Antibody recognition of a Serinicoccus DNA-binding protein

The target was a DNA-binding protein from Serinicoccus, possibly a single domain of it: MAGPRFLTLTDVADTLNVSLSQVKALVRSGDLPGVKLGGRGVWRVEAAELEAYIQRMYTRTRESLHLGDGP

The starting antibody Fv, numbered sequentially along each chain, was: VH: EVQLQQSGPGLVKPSQTLSLTCAISGDSITSHFAVWNWIRQSPSRGLEWLGRTLYQRKWYNDYAVSVKSRITINPDTSKNQFSLQLNSVTPEDTAVYYCARARINILAPGFSLNLDVWGQGTMVTVSS VL: QAVVTQPASVSGSPGQSITISCTGTSSDIGDDYYVSWYQQHPGKAPKLIIYEDSKRPSGISYRFSGSKSGNTASLTISGLQAEDEANYYCSSSKKKISFGGGTKVTVL

All structures, and all verdicts on stronger, weaker or unchanged binding, came from computation rather than measurement.

1. Heavy R57Q+I104Q+L107Q was predicted to impair binding relative to the starting design, the first incumbent. Heavy R57 had hydrogen-bonded to target Q55, heavy I104 had rested on target T61, and heavy L107 had covered target V18, Q22 and L26. The mutant could not be placed reliably. Polar glutamine may have been a poor substitute for the two aliphatic side chains.

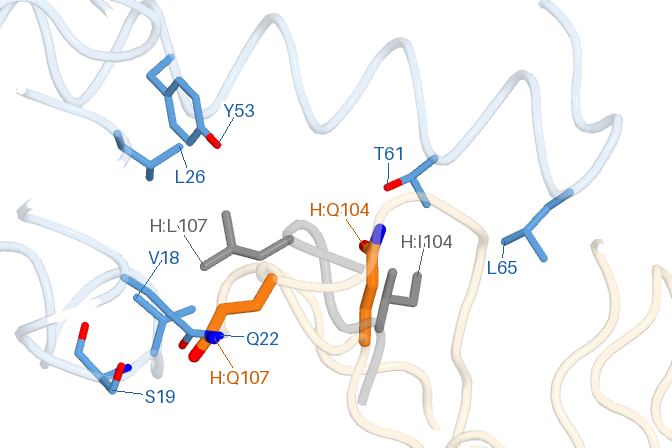
Heavy L107Q and I104Q are laid onto the earlier pose, with old side chains gray, new ones orange, and target residues including V18, Q22, L26 and T61 blue. Only one of the repeated predictions is pictured each time, with dashes for its possible hydrogen bonds; the discussion ignores those that don't recur across predictions.

2. Heavy N61R+I104N+A108G was less likely to bind than the incumbent, by the model, and its placement was uncertain. Heavy N61 had made no lasting contact, and heavy A108 had only grazed target R60. Plausible costs were a polar residue facing target T61 and a more flexible CDR-H3 loop.

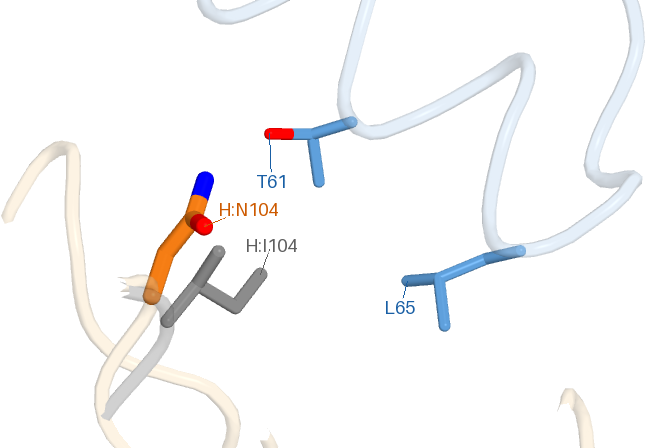
Heavy I104N is superimposed on the earlier pose beside target T61 and L65.

3. Heavy R57Y+R103K+L107F with light K95R left predicted binding about the same, and the incumbent stayed. Heavy Y57 exchanged a hydrogen bond to target Q55 for one to E51 and lay against target Q55 and Y58. Heavy K103 bonded to the backbone of target N17 but lost the arginine's packing. Heavy F107 and light R95 kept their predecessors' partners. Gains and losses may have cancelled.

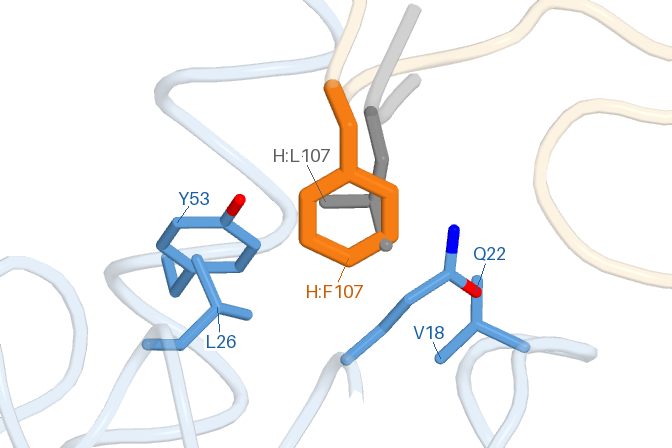
Heavy L107F is shown with target V18, Q22, L26 and Y53.

4. Heavy Q56I+I106L+F111E was predicted to destabilize the complex, and no dependable structure emerged. Isoleucine could not reproduce the side-chain hydrogen bond from heavy Q56 to target R62. Leucine reshaped the residue that had met target L16, Y53 and M57, while glutamate put a charge where a ring had covered target S64 and L65. Any of these could have contributed.

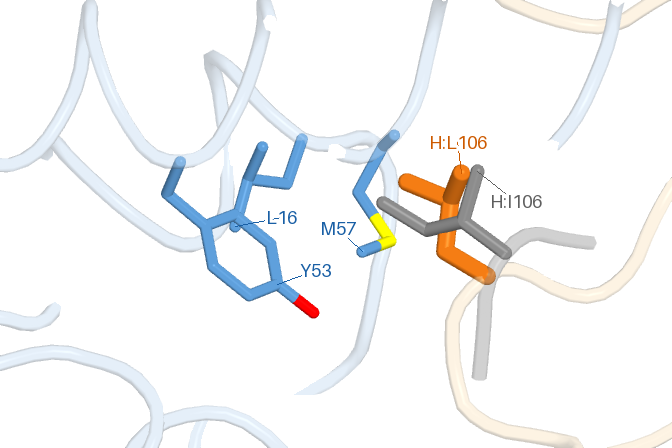
Heavy I106L appears beside target L16, Y53 and M57.

5. With heavy F33L+L54G+Y60F, the model found binding less likely. Heavy F33 had lain across I54, M57 and Y58 on a target helix, and heavy L54 and Y60 had both touched target L67. The new contacts were unresolved, but all three side chains had shrunk, possibly leaving these largely nonpolar surfaces less well covered.

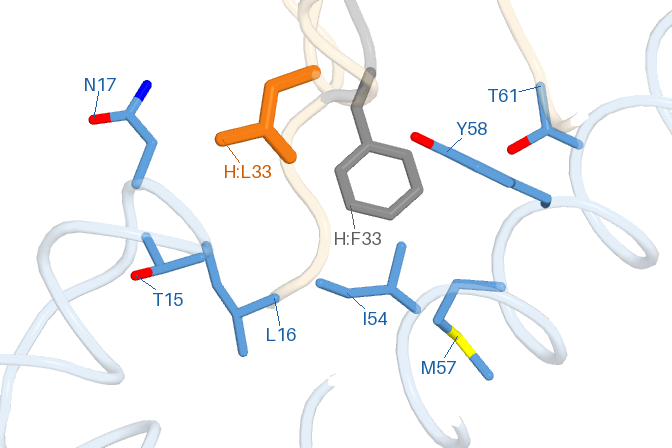
Heavy F33L is overlaid on the earlier pose near target I54, M57 and Y58.

6. Heavy R57Y+F111V was predicted to improve binding and became the incumbent. As in mutant 3, heavy Y57 hydrogen-bonded to target E51 and pressed against E51, Q55 and Y58. Tyrosine offers both a hydroxyl and a broad ring, which may suit this partly polar, partly aromatic helix face. The smaller heavy V111 kept target S64 but let go of L65. The contacts pointed toward the tyrosine, although neither change was tested alone.

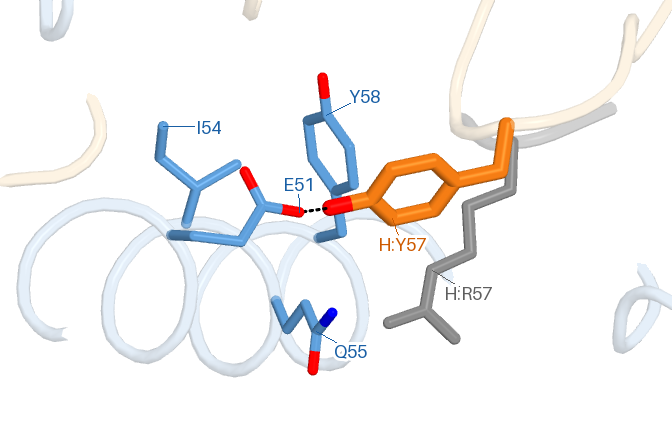
Heavy R57Y is drawn with target E51, I54, Q55 and Y58.

7. Heavy L54V+K58L+L107S with light K95R was far less likely to bind than the new incumbent, by the model, and had no trustworthy placement. Heavy L54, heavy K58 and light K95 had all touched the target's terminal loop, between H66 and P71. Small, polar serine at heavy 107 probably covered target V18 and L26 poorly, though its share of the loss was unknown.

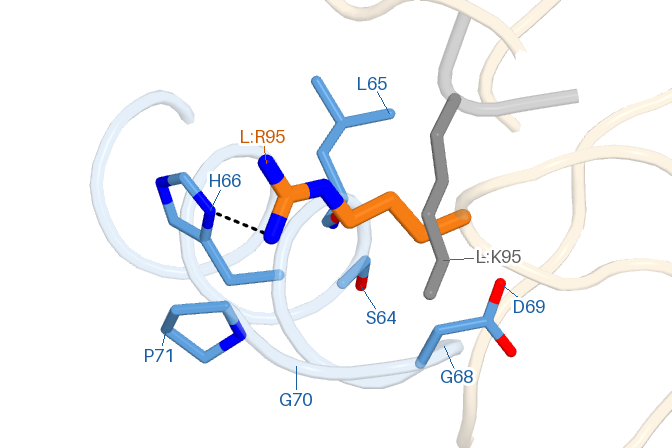
Light K95R is shown near target S64, L65 and H66.

8. Heavy L107V+L113I made no appreciable difference to predicted binding and was not retained. Heavy V107 still reached target Q22 and L26, though not V18, and heavy I113 lost a marginal contact with target L65. The patch facing heavy 107 apparently tolerated a smaller side chain that remained hydrophobic.

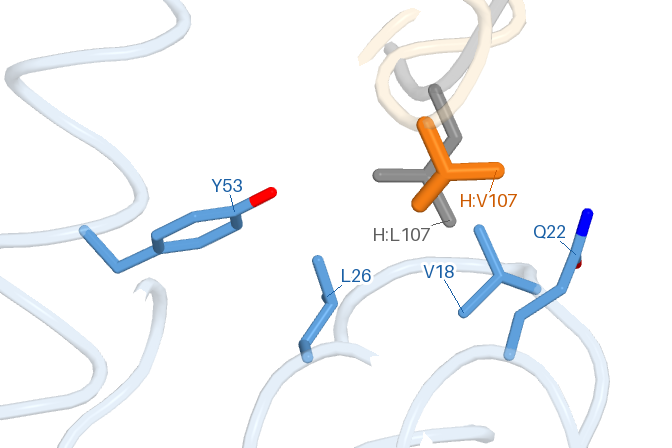
Heavy L107V appears with target V18, Q22, L26 and Y53.

9. Heavy F33T+Y57W+I106L was predicted to impair binding severely. Heavy F33 and I106 had converged on target M57, and tryptophan lacked the hydroxyl with which heavy Y57 had engaged target E51. Several holds on one helix may have failed together, but no reliable structure was available to confirm this.

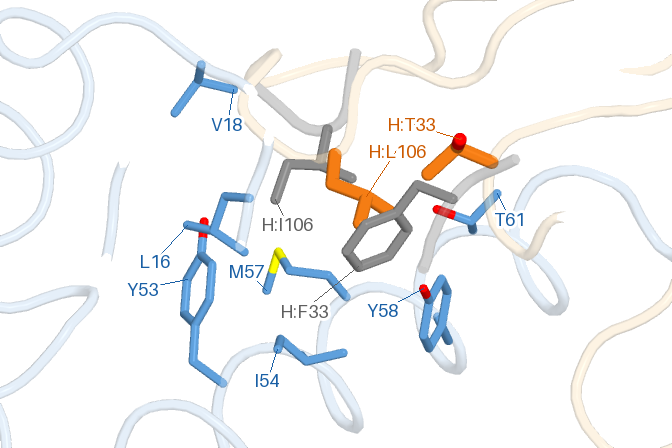
Heavy I106L and F33T are shown around target L16, I54, M57 and Y58.

10. For heavy L54V+K58R+I104F, the prediction was a less stable complex. Heavy V54 kept target L67, heavy R58 hydrogen-bonded to the backbone of target D69, and heavy F104 met target T61 and S64, where isoleucine had only brushed T61. These seemingly favorable contacts did not explain the result.

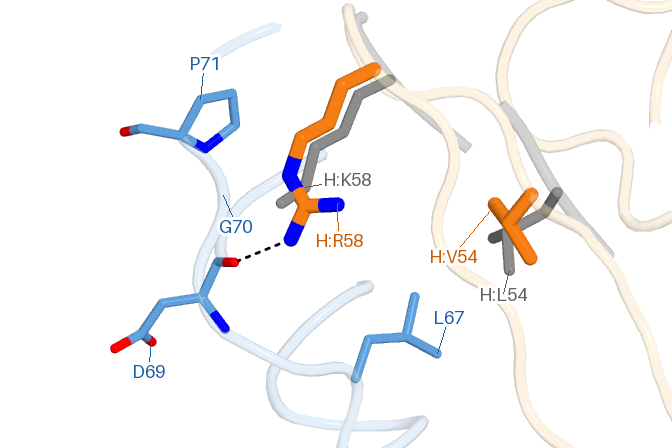
Heavy K58R and L54V are drawn beside target L67, D69, G70 and P71.

11. Heavy F33Y+Y57R+I106V+L113F made binding much less likely, by the model, and left the bound arrangement undetermined. It withdrew the tyrosine that had bonded to target E51, added a hydroxyl to one partner of target M57 and shortened another. A poorer fit along that helix was plausible, although extra bulk near target L65 could also have mattered.

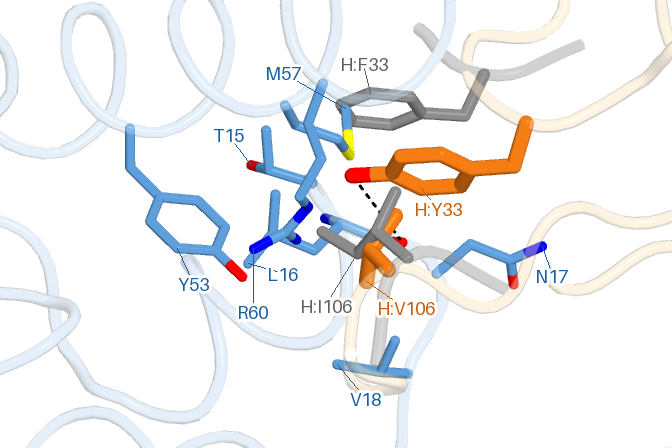
Heavy F33Y and I106V appear near target L16, Y53 and M57.

12. Heavy Y57F+L107F was predicted to destabilize the complex greatly, and its contacts could not be assigned. Phenylalanine at heavy 57 kept the ring but lacked the hydroxyl for target E51. Because heavy F107 had been accommodated in mutant 3, suspicion fell on that missing hydrogen bond, without proof.

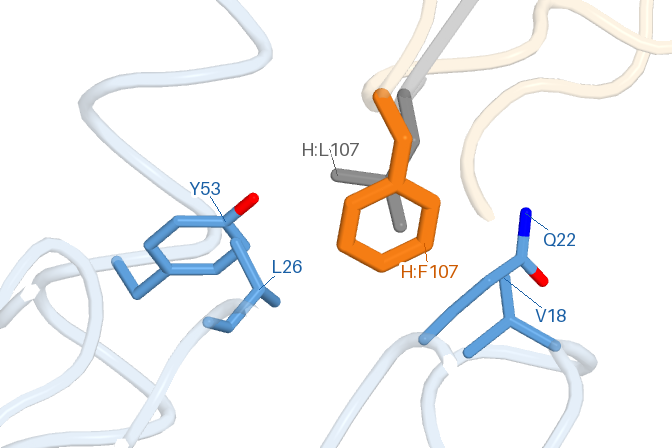
Heavy L107F is pictured with target V18, Q22, L26 and Y53.

13. Heavy Y60L+G110I with light K94Y+K96H was more likely to bind, by the model, and all four changes passed into the incumbent. Heavy L60 kept target R62 and G70 but lost L67, while heavy Q56 gained a hydrogen bond to the backbone of target Y58. Heavy I110 only skimmed target R60, and neither light residue made a lasting contact. Replacing glycine may have stiffened CDR-H3, but the contacts offered no clear cause.

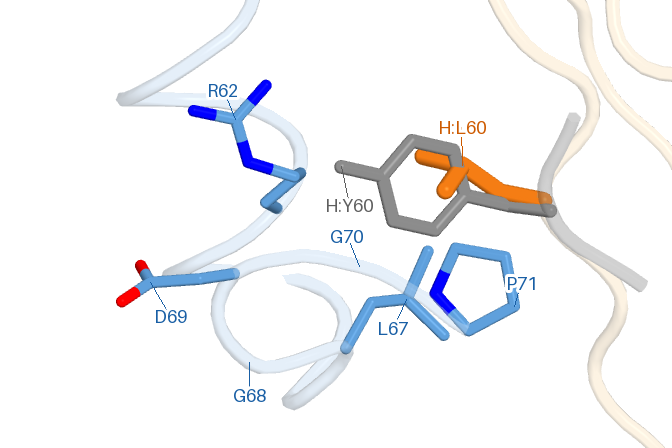
Heavy Y60L is shown beside target R62, L67 and G70.

14. Heavy Y57N+I106A+L113N was predicted to impair binding sharply. Heavy N57 bonded to target Q55 instead of E51. Heavy A106 kept a backbone hydrogen bond to target R60 but no longer reached Y53 or M57, and heavy N113 lost target L65. New contacts elsewhere apparently could not make up for the lost nonpolar packing and the bond to target E51.

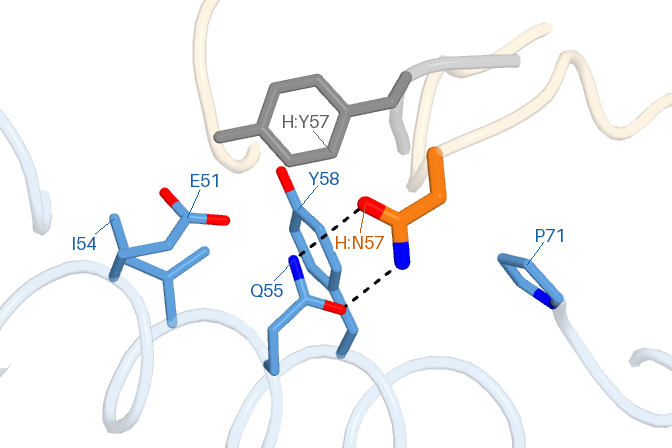
Heavy Y57N is drawn with target E51, Q55, Y58 and P71.

15. Heavy R52Y+L107F with light D31K was predicted to stabilize the complex and replaced the incumbent. Heavy Y52 leaned on target L67, whereas arginine had met L65. Heavy F107 retained target V18, Q22 and L26, heavy H32 gained target T15, and light K31 had no persistent partner. The two rings may have covered nonpolar surface better, but no single change could be credited.

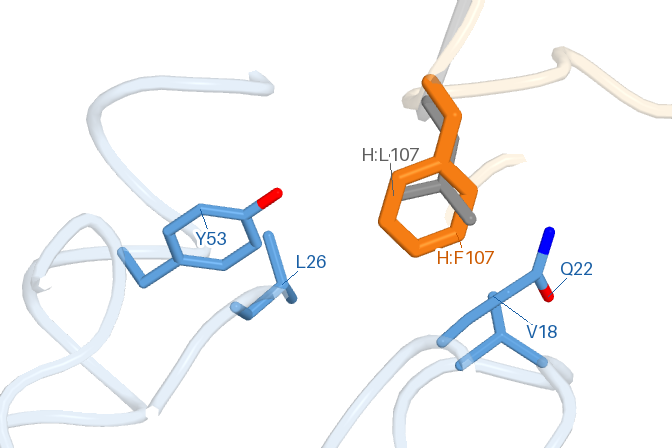
Heavy L107F is seen against target V18, Q22, L26 and Y53.

The best design was mutant 15, which also carried the changes of mutants 6 and 13. It had a confidently modelled interface and was predicted to bind far better than the start: VH: EVQLQQSGPGLVKPSQTLSLTCAISGDSITSHFAVWNWIRQSPSRGLEWLGYTLYQYKWLNDYAVSVKSRITINPDTSKNQFSLQLNSVTPEDTAVYYCARARINIFAPIVSLNLDVWGQGTMVTVSS VL: QAVVTQPASVSGSPGQSITISCTGTSSDIGKDYYVSWYQQHPGKAPKLIIYEDSKRPSGISYRFSGSKSGNTASLTISGLQAEDEANYYCSSSYKHISFGGGTKVTVL

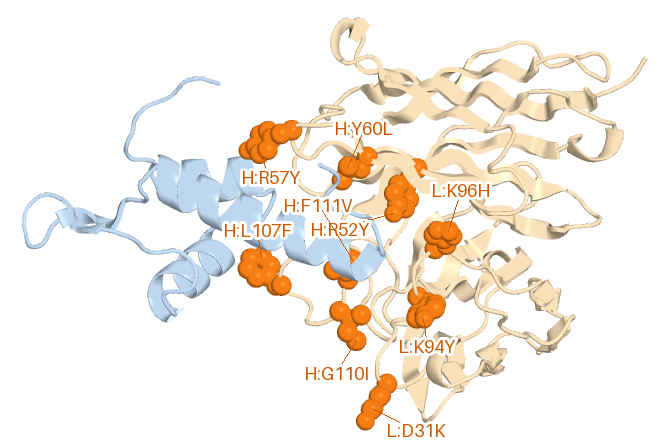
The whole final complex is shown with the target pale blue, the binder pale orange, and side chains that differ from the start as orange spheres.

For this target, the predictions favored an interface carried by the heavy chain along the helix from target E51 to L65. Heavy 57 was best as tyrosine, with a hydrogen bond to target E51 and a ring against Y58. Heavy 33 was best as phenylalanine and heavy 106 as isoleucine, both on the nonpolar surface around target M57, with heavy I104 beside target T61. Heavy 107 suited a hydrophobic residue at the target V18, Q22 and L26 patch, where leucine, valine and phenylalanine were each accommodated. Hydrogen bonds from heavy H32 and Q56 to target Y58 and R62, and from the CDR-H3 backbone to target R60, accompanied this packing. Smaller nonpolar residues were acceptable at heavy 60 and 111.

The predictions disfavored mutants that replaced heavy F33, Y57, I104 or I106, even conservatively, and those with a polar residue at heavy 107 or glutamate at heavy 111. Because every mutant combined several changes, these preferences remained inferences from recurring patterns.